The target is a bacterial HPr family phosphocarrier protein, and the binder is an antibody Fv.

Target: MEHITESVLIQNKFGLHARAASVFVHTAARFSSEIKIGRNGDNDFVNGKSILGVLCMAVSPGNKIIIRAIGKDARVAMDALIELVNNKFGEEE

Starting Fv: VH: EVQLVQSGAEVKKPGDSLKISCKGSGYSFTKSFIGWVRQKPGKGLEWMGIIHPENSLRRYSPSSLGQVSISVDKSISTAYLQWSSLKASDTAMYYCARVTVPRKTKLSSDTIDYWGQGTLVTVSS VL: QSVLTQPPSVSAAPGQKVTISCSGSNSNIGAYPVSWYQQLPETAPKLLIYEDDGRSSGIPDRFSGSKSGTSATLGITGLQTGDEADYYCGTIDLDEGYLVFGTGTKVTVL

In silico complex, binder last:
């Protein structure tokens, strides 16, 4: 059982808005690990598989988020989520 | 067992303040969102907003933003819906709801899995 | 402001089947899983169906859900008088970022 925590910068134009939040949640749902997401410098963690939770955070571009993954596929889940965020959720070329 | 128990019916006048409550039991209160749904007389269900009980992060529907306040006291597992000045158009049944992602989920969807019994608020002169 | 469209009422004799449609858009039903709620007279709603077609605990298999495109359907077979209620679909609208309900359908057992 791995417990992994990583910080990543939100770089896409609109931040964790509805479309980006949806892609994040659907990516997280592919893994059996528990996924939590929070704002950097904050203790406000939400279920990363909950779109309502992610939307409540209202993360703007230029801010870091913290991702926690706990489970047997935690490393694979984290790598996928970090890549998704670094790739700007597939937005703007 | 999971229960959401709401405060009793209220009869109020326009301009009155009001705070109604929803107490959760039988589960880890801070692990699930609490939402509020209203049902005006003879009408359907209308989503009002949601609060994360652990950290008080919240999101309102457009019709509720600026009209009501959603809050929580996690030390007593209780969520609140509050008006500073009631209007006759606020007459409705108000339900609190637990929102969670089902444990066995193929689609990872937020779902209302439990509802409170409702609080009837009547605003009339 | 978004709302999902349902017929105002449907009716059938005991033992028959009714279906209830729920019409939305690509930003809601077409993009996010649908739930169904039953509201018996003068009671709180309860969850019937989640994730388009999953029955909630204790819900008999004569209740079924399905989705095609931007439309969802609740089916009730073997209709009983205890099924007289209002039925609501619900989902999240991804453009609005909040939960939306259908307009509600009253089921009447003739």
């Amino acid at each position: 059982m791995e417990h992994i925590t990583e910080s990543v910068l939100i770089q896409n134009k609109f931040g964790l808005h509805a479309r980006a939040a949806s892609v994040f949640v659907h990516t997280a749902a592919r893994f059996s690990s528990e996924i939590k997401i929070g704002r950097n410098g904050d203790n406000d963690f939400v279920n990363g598989k909950s779109i309502l939770g992610v939307l409540c955070m209202a993360v703007s571009p230029g801010n870091k988020i913290i991702i926690r993954a706990i489970g047997k596929d935690a490393r694979v889940a984290m790598d996928a989520l970090i890549e998704l965020v670094n790739n700007k959720f597939g937005e703007e070329e | 067992e999971v229960q959401l128990v709401q405060s009793g019916a209220e009869v109020k006048k326009p301009g009155d303040s009001l705070k109604i409550s929803c107490k959760g039991s039988g589960y880890s209160f801070t692990k699930s969102f609490i939402g509020w749904v209203r049902q005006k007389p003879g009408k359907g269900l209308e989503w009002m907003g949601i609060i994360h009980p652990e950290n008080s992060l919240r999101r309102y529907s457009p019709s509720s933003l600026g009209q009501v306040s959603i809050s929580v006291d996690k030390s007593i597992s209780t969520a609140y819906l509050q008006w500073s000045s009631l209007k006759a158009s606020d007459t409705a049944m108000y339900y609190c709801a637990r929102v969670t992602v089902p444990r066995k989920t193929k689609l990872s969807s937020d779902t209302i899995d439990y509802w409170g019994q409702g609080t009837l608020v009547t605003v009339s002169s | 402001q978004s709302v999902l469209t349902q017929p105002p009422s449907v009716s059938a004799a005991p033992g028959q089947k009714v279906t209830i449609s729920c019409s939305g858009s690509n930003s809601n039903i077409g993009a996010y899983p649908v739930s169904w709620y039953q509201q018996l007279p003068e009671t709180a709603p309860k969850l019937l169906i989640y994730e388009d077609d999953g029955r909630s605990s204790g819900i008999p298999d004569r209740f079924s859900g399905s989705k095609s495109g931007t439309s969802a359907t609740l089916g009730i077979t073997g209709l009983q008088t205890g099924d007289e209620a209002d039925y609501y679909c619900g989902t999240i609208d991804l453009d609005e970022g909040y939960l939306v309900f259908g307009t509600g359908t009253k089921v009447t057992v003739l």

The site is largely helical, with hydrophobic I51, L52, L55 and C56 flanked by a mostly polar loop (D44 to S50) and by A18, R19 and S22. Binder residues carry HC (heavy chain) or LC (light chain), and unprefixed residues are the target's. Numbering is sequential along each chain. All structures and outcomes here are computed, and none comes from the lab.

Each mutant is built on and compared with the current lead, initially the starting Fv.

## Mutant 1

HC N55D changes a CDR-H2 residue resting on D44, and HC V101W a CDR-H3 residue against S50. Predicted affinity drops sharply. HC D55 loses its contact, HC W101 meets N47 instead of S50, and HC E54 nears D44. Charge repulsion and added bulk may both contribute.

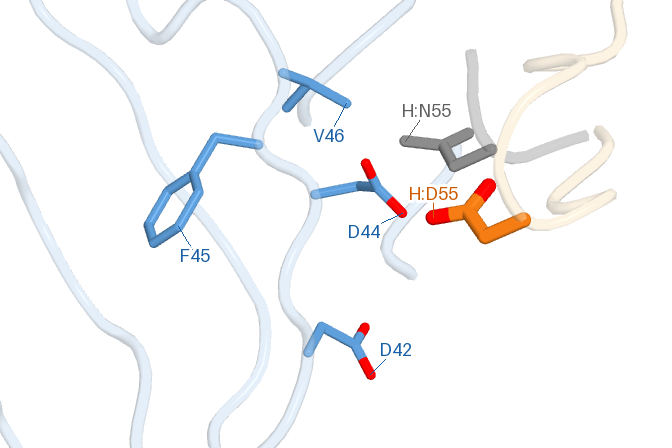
HC N55D near target D44 and F45, with the old side chain gray, the new one orange and target residues blue. These views use one predicted model apiece and draw its polar contacts as dashes; some don't hold up in repeat predictions, and the text doesn't count them.

## Mutant 2

HC R59Y replaces a contact with L55, while HC S108G removes a serine that touches A29 and hydrogen-bonds to the K49 backbone. This is a predicted loss for binding. HC Y59 reaches L55 and C56, but the serine's bond disappears, as does one from HC D110 to the I51 backbone. The added packing probably cannot compensate.

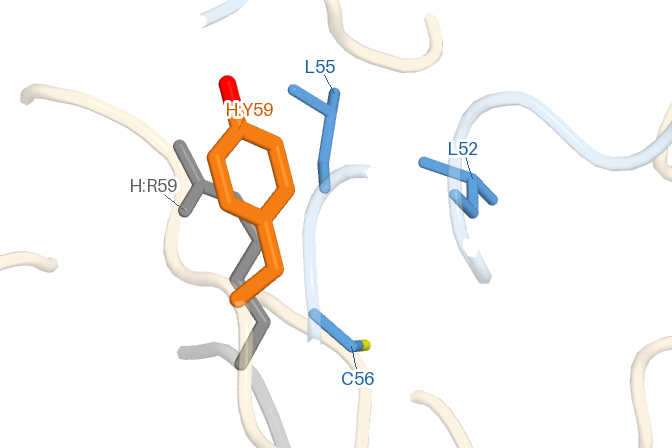
HC R59Y with target L52, L55 and C56.

## Mutant 3

HC I50V and LC I92V shorten two side chains on L52, and HC N55D alters the D44 contact. The modelled interaction suffers. Both valines leave L52, with LC V92 shifting to I51, while HC D55 and HC E54 sit near D44. Thinner packing and like charges are plausible causes.

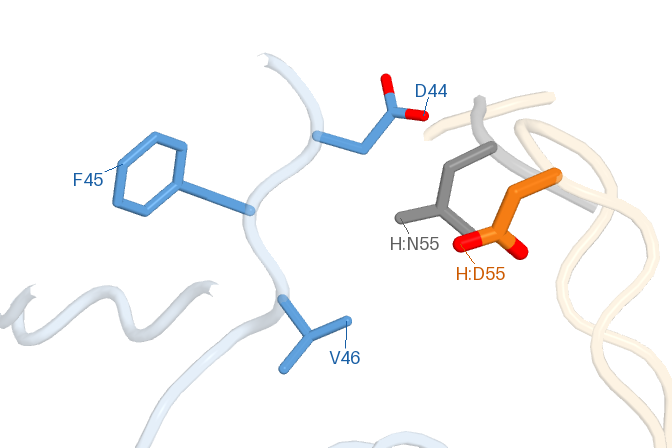
HC N55D with target D44, F45 and V46.

## Mutant 4

HC I50D replaces a contact with L52, and HC L57P a leucine grazing R39, D44, V46, C56 and M57. The predicted effect on binding is strongly detrimental. No reliable pose emerges. A charge against L52 could be costly, and proline could distort CDR-H2.

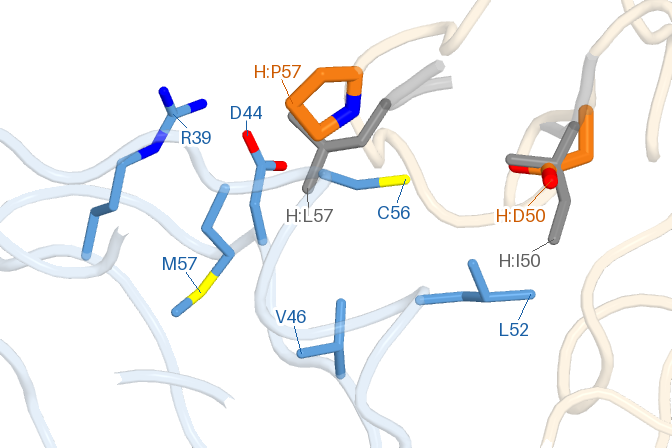
HC L57P and HC I50D, overlaid on the earlier pose, near target V46, L52 and C56.

## Mutant 5

HC S32D changes a CDR-H1 residue with no stable contact, and HC V101T the valine against S50. Predicted affinity improves, making this the current lead. HC D32 stays off the target and HC T101 keeps S50. Neighboring HC P102 gains a backbone hydrogen bond to N47 and packs against K49 and S50. The loop may settle better, though neither replacement is tested alone.

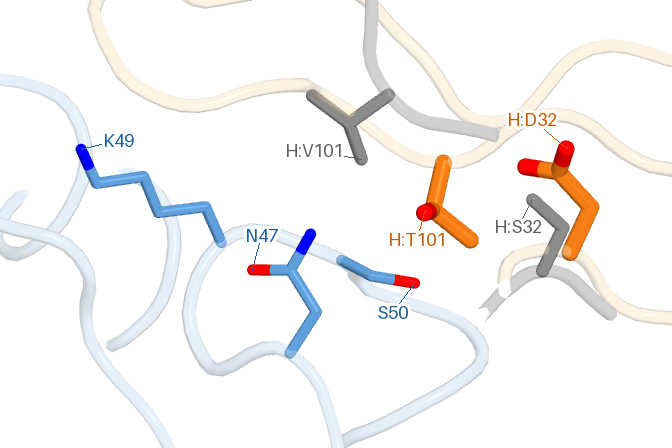
HC V101T and HC S32D with target N47, K49 and S50.

## Mutant 6

HC F33L replaces a ring lying across L52, G53 and C56. It comes with HC R58K, at a residue brushing C56, and HC K106G, at one with no stable contact. The set is a predicted gain for binding and becomes the current lead. HC L33 holds only L52, HC K58 still brushes C56, HC G106 grazes A29, and LC L94 packs against S22. These contacts do not clearly explain the gain.

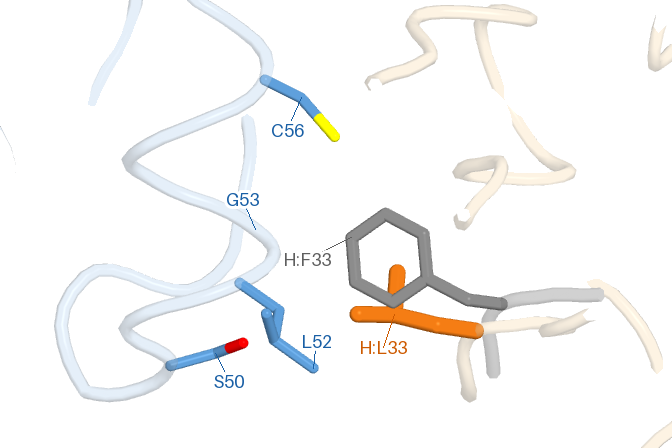
HC F33L with target L52, G53 and C56.

## Mutant 7

HC L33I changes the leucine on L52, and HC L107V one that skims A29. The computed interaction suffers. HC I33 still meets L52, HC V107 loses its faint contact, and HC I50 and LC L99 gain packing. The contacts offer little explanation, although both new side chains branch nearer the backbone and may fit less easily.

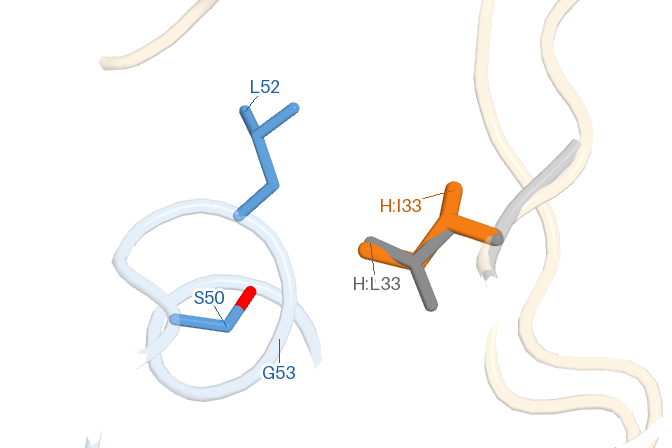
HC L33I with target S50, L52 and G53.

## Mutant 8

LC Y32L replaces the CDR-L1 contact with I51, and LC L99W a CDR-L3 residue without a stable contact. The predicted effect on binding is favorable, and this becomes the current lead. LC L32 keeps I51 and LC W99 grazes L52, while LC I92 adds I51 and LC L94 adds A18. Together, the replacements may seat the light chain more snugly.

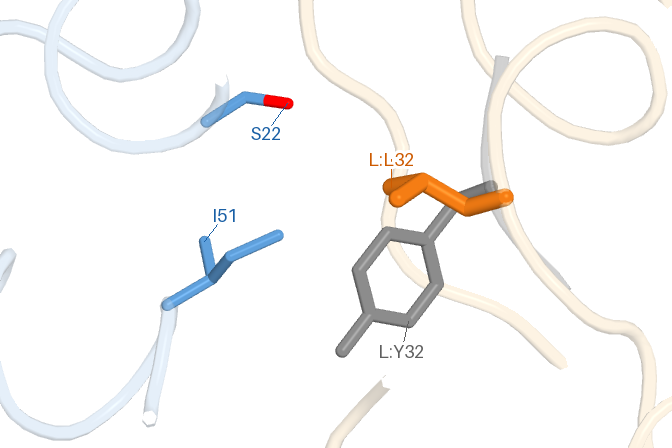
LC Y32L with target S22 and I51.

## Mutant 9

HC I50V shortens a contact with L52, HC P102L replaces the proline engaging N47, K49 and S50, and LC L94F the leucine on A18, R19 and S22. Predicted affinity is reduced. HC V50 merely brushes C56, HC L102 disengages, and LC F94 misses A18. Lost packing probably outweighs a regained bond from HC S108 to the K49 backbone.

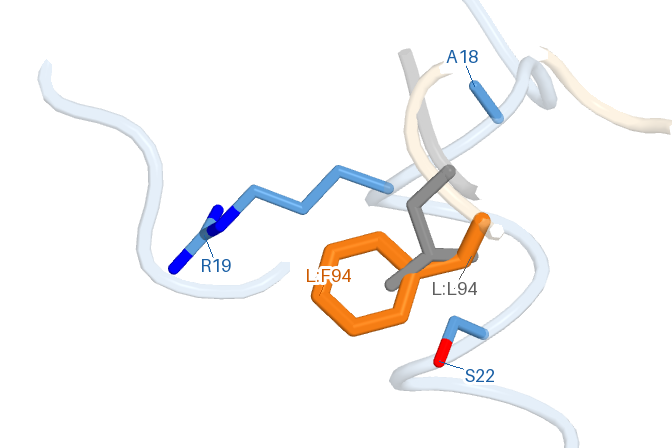
LC L94F with target A18, R19 and S22.

## Mutant 10

HC T101L replaces a threonine that now hydrogen-bonds to N47 and touches S50. HC R103S and HC T105S change residues grazing N47 and K49, and A29, F31 and S32, respectively. Predicted binding barely moves, so the current lead stays. Neither serine holds the target and HC P102 loses its contacts, but HC L101 packs against K49 and S50, perhaps compensating.

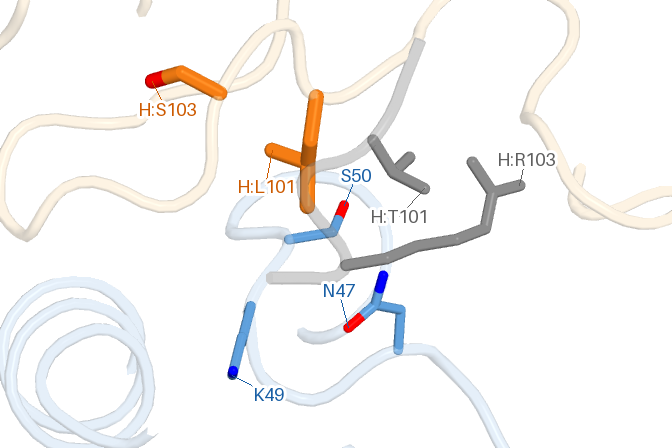
HC T101L and HC R103S with target N47, K49 and S50.

## Mutant 11

LC L94M replaces the leucine on A18, R19 and S22, and LC D95Q an aspartate salt-bridged to R19. The modelled interaction suffers. LC M94 meets S22 and I51, LC Q95 only skims A18, and HC G106 gains a backbone bond to A29. Losing both holds on R19 is the likely cost.

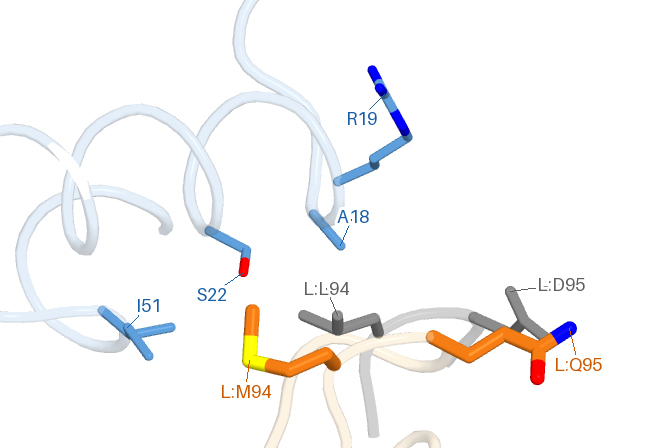
LC L94M and LC D95Q with target A18, R19, S22 and I51.

## Mutant 12

HC T105G removes a side chain brushing A29, F31 and S32, and LC P33L changes a residue with no stable contact. The predicted effect on binding is about neutral. Neither new residue engages the target. HC P102 loses its contacts while HC S108 hydrogen-bonds to H26 and K49, possibly an even trade.

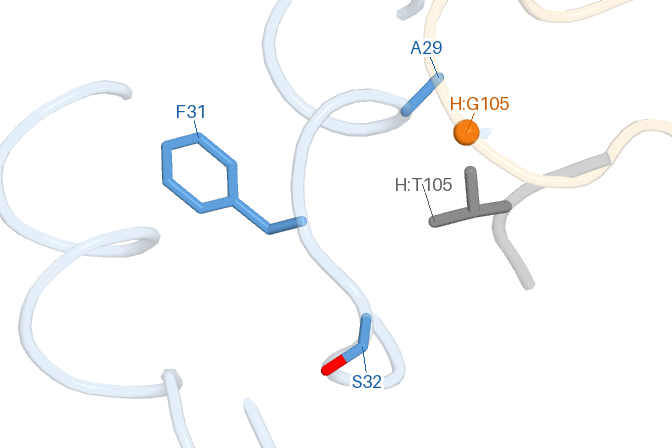
HC T105G with target A29, F31 and S32.

## Mutant 13

HC R59I replaces the arginine on L55 and C56, and LC L94N the leucine on A18, R19 and S22. Predicted affinity falls steeply. HC I59 keeps both partners, LC N94 trades packing for hydrogen bonds to R19 and S22, and HC N55 loses a bond to the F45 backbone. Polar contacts may be a poor substitute for leucine here, though HC R59I could share the blame.

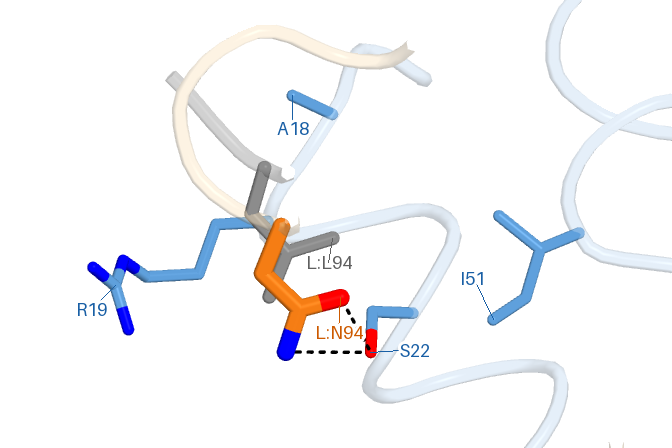
LC L94N with target A18, R19 and S22.

## Mutant 14

HC H52N replaces a contact with V46, HC T101L the threonine at N47 and S50, and HC T105S a residue grazing A29, F31 and S32. Predicted binding is essentially unchanged. HC N52 only brushes F45 and V46, and HC S105 disengages. Again, HC L101 covers K49 and S50, which may offset the contacts HC P102 loses.

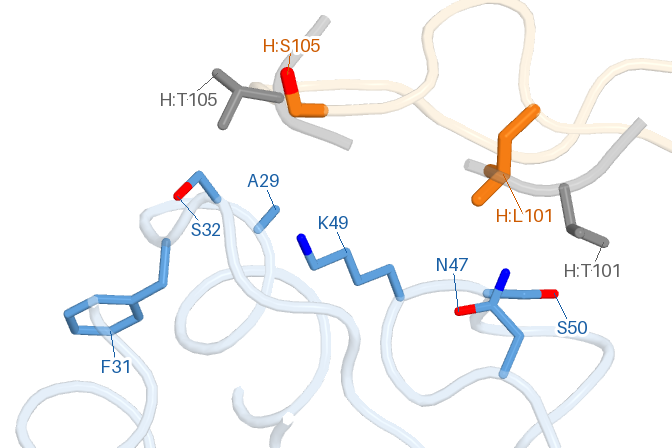
HC T101L and HC T105S with target A29, N47, K49 and S50.

## Mutant 15

HC T100V in CDR-H3 and LC S56P in CDR-L2 change residues with no stable target contact. The computed interaction is practically unaffected. Both new residues also stay off the target, which probably explains the tolerance.

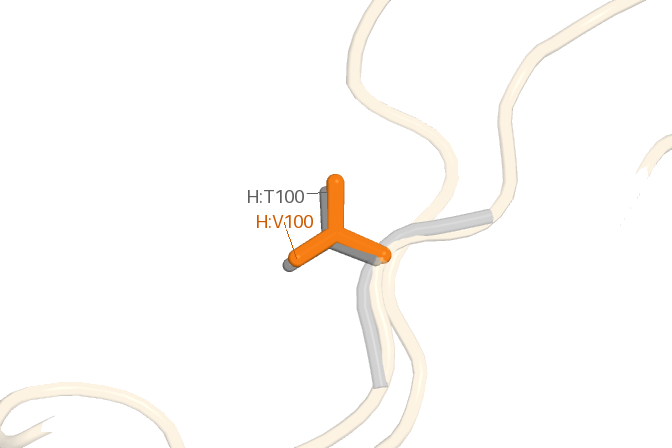
HC T100V, with no target residue close enough to draw.

## Mutant 16

HC R59G removes the side chain on L55 and C56. HC D110Y replaces an aspartate that hydrogen-bonds to S50 and the backbones of I51 and L52. The predicted effect on binding is severely detrimental, and no reliable pose is found. Aspartate is well suited to capping backbone amides at the start of a helix, a role tyrosine probably cannot fill, but the glycine may also matter.

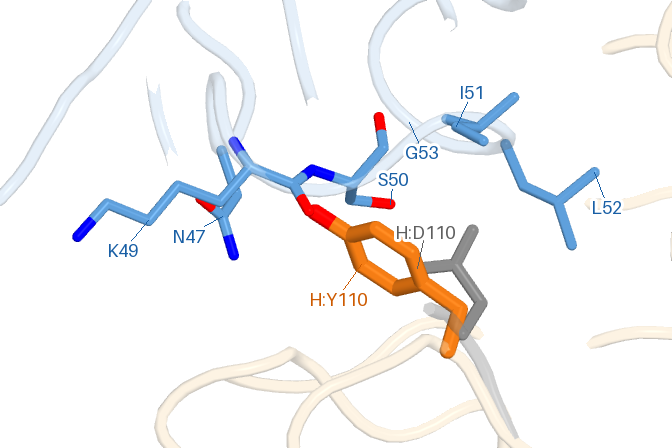
HC D110Y, overlaid on the earlier pose, near target S50, I51 and L52.

## Mutant 17

HC L107R changes a residue now without stable contact, and LC Y98Q one that skims L52. Predicted affinity stays about level. HC R107 grazes A29, LC Q98 still skims L52, and HC P102 slips off S50. Both positions seem peripheral.

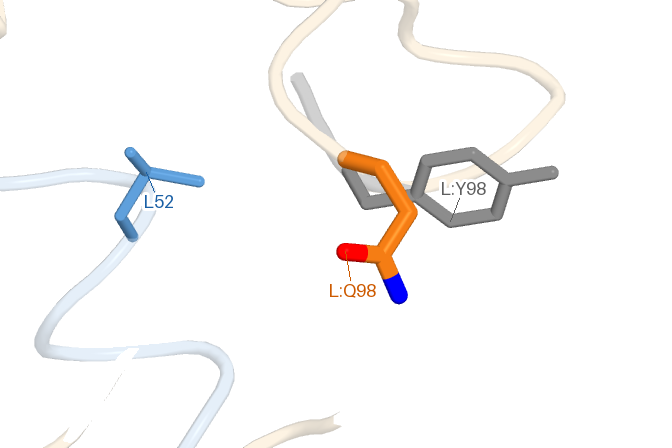
LC Y98Q with target L52.

## Mutant 18

HC L57M replaces the leucine grazing R39, D44, V46, C56 and M57, and LC G97Y a glycine brushing A18 and L55. This is a large predicted loss for binding. HC M57 packs against D44, C56 and M57, and LC Y97 against A18. However, packing is lost between HC N55 and D44, HC R59 and C56, and LC L94 and R19. The new side chains may displace their neighbors.

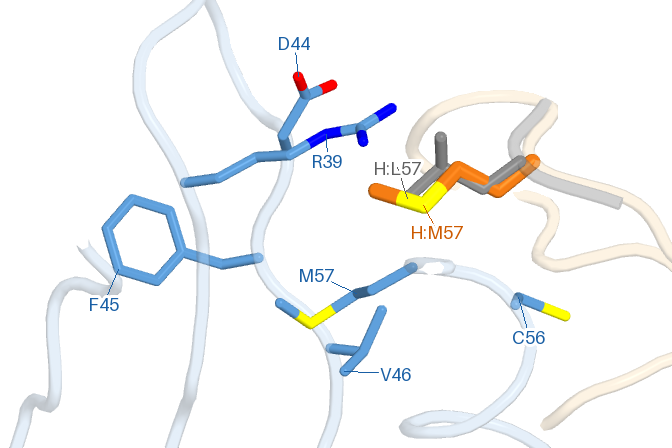
HC L57M with target D44, C56 and M57.

## What the target wants

The overall best is mutant 8, carrying HC S32D, HC F33L, HC R58K, HC V101T, HC K106G, LC Y32L and LC L99W. Its interface is confidently modelled, and it is predicted to bind far better than the starting Fv.

Final Fv: VH: EVQLVQSGAEVKKPGDSLKISCKGSGYSFTKDLIGWVRQKPGKGLEWMGIIHPENSLKRYSPSSLGQVSISVDKSISTAYLQWSSLKASDTAMYYCARVTTPRKTGLSSDTIDYWGQGTLVTVSS VL: QSVLTQPPSVSAAPGQKVTISCSGSNSNIGALPVSWYQQLPETAPKLLIYEDDGRSSGIPDRFSGSKSGTSATLGITGLQTGDEADYYCGTIDLDEGYWVFGTGTKVTVL

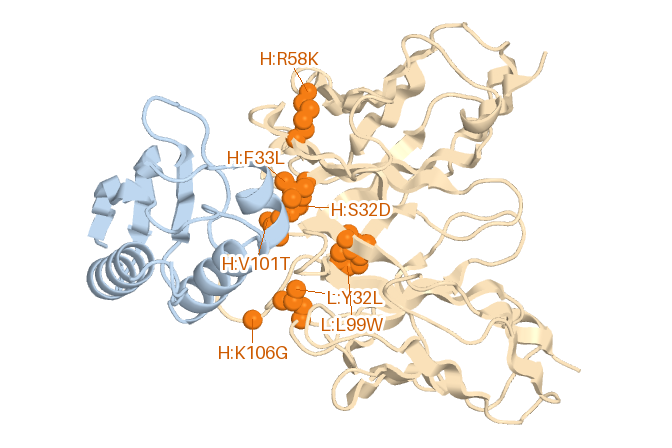
The final complex, with the target pale blue, the binder pale orange and side chains that differ from the start as orange spheres.

Replacements always came in groups, so preferences at single positions are inferences. The predictions favor aliphatic packing around I51 and L52 from HC L33, HC I50, LC L32 and LC I92, with HC D110 hydrogen-bonding beside them and HC R59 lying on L55 and C56. At R19, they favor LC L94 for packing and LC D95 for the salt bridge. Along the polar loop, they favor neutral HC N55 by D44 and threonine or leucine at HC 101. Peripheral positions such as HC 100, HC 103 and HC 105 appear tolerant.

The predictions argue against added negative charge near D44, shorter or charged side chains at HC 50, large aromatics at HC 101, HC 110 or LC 97, and giving up the leucine at LC 94.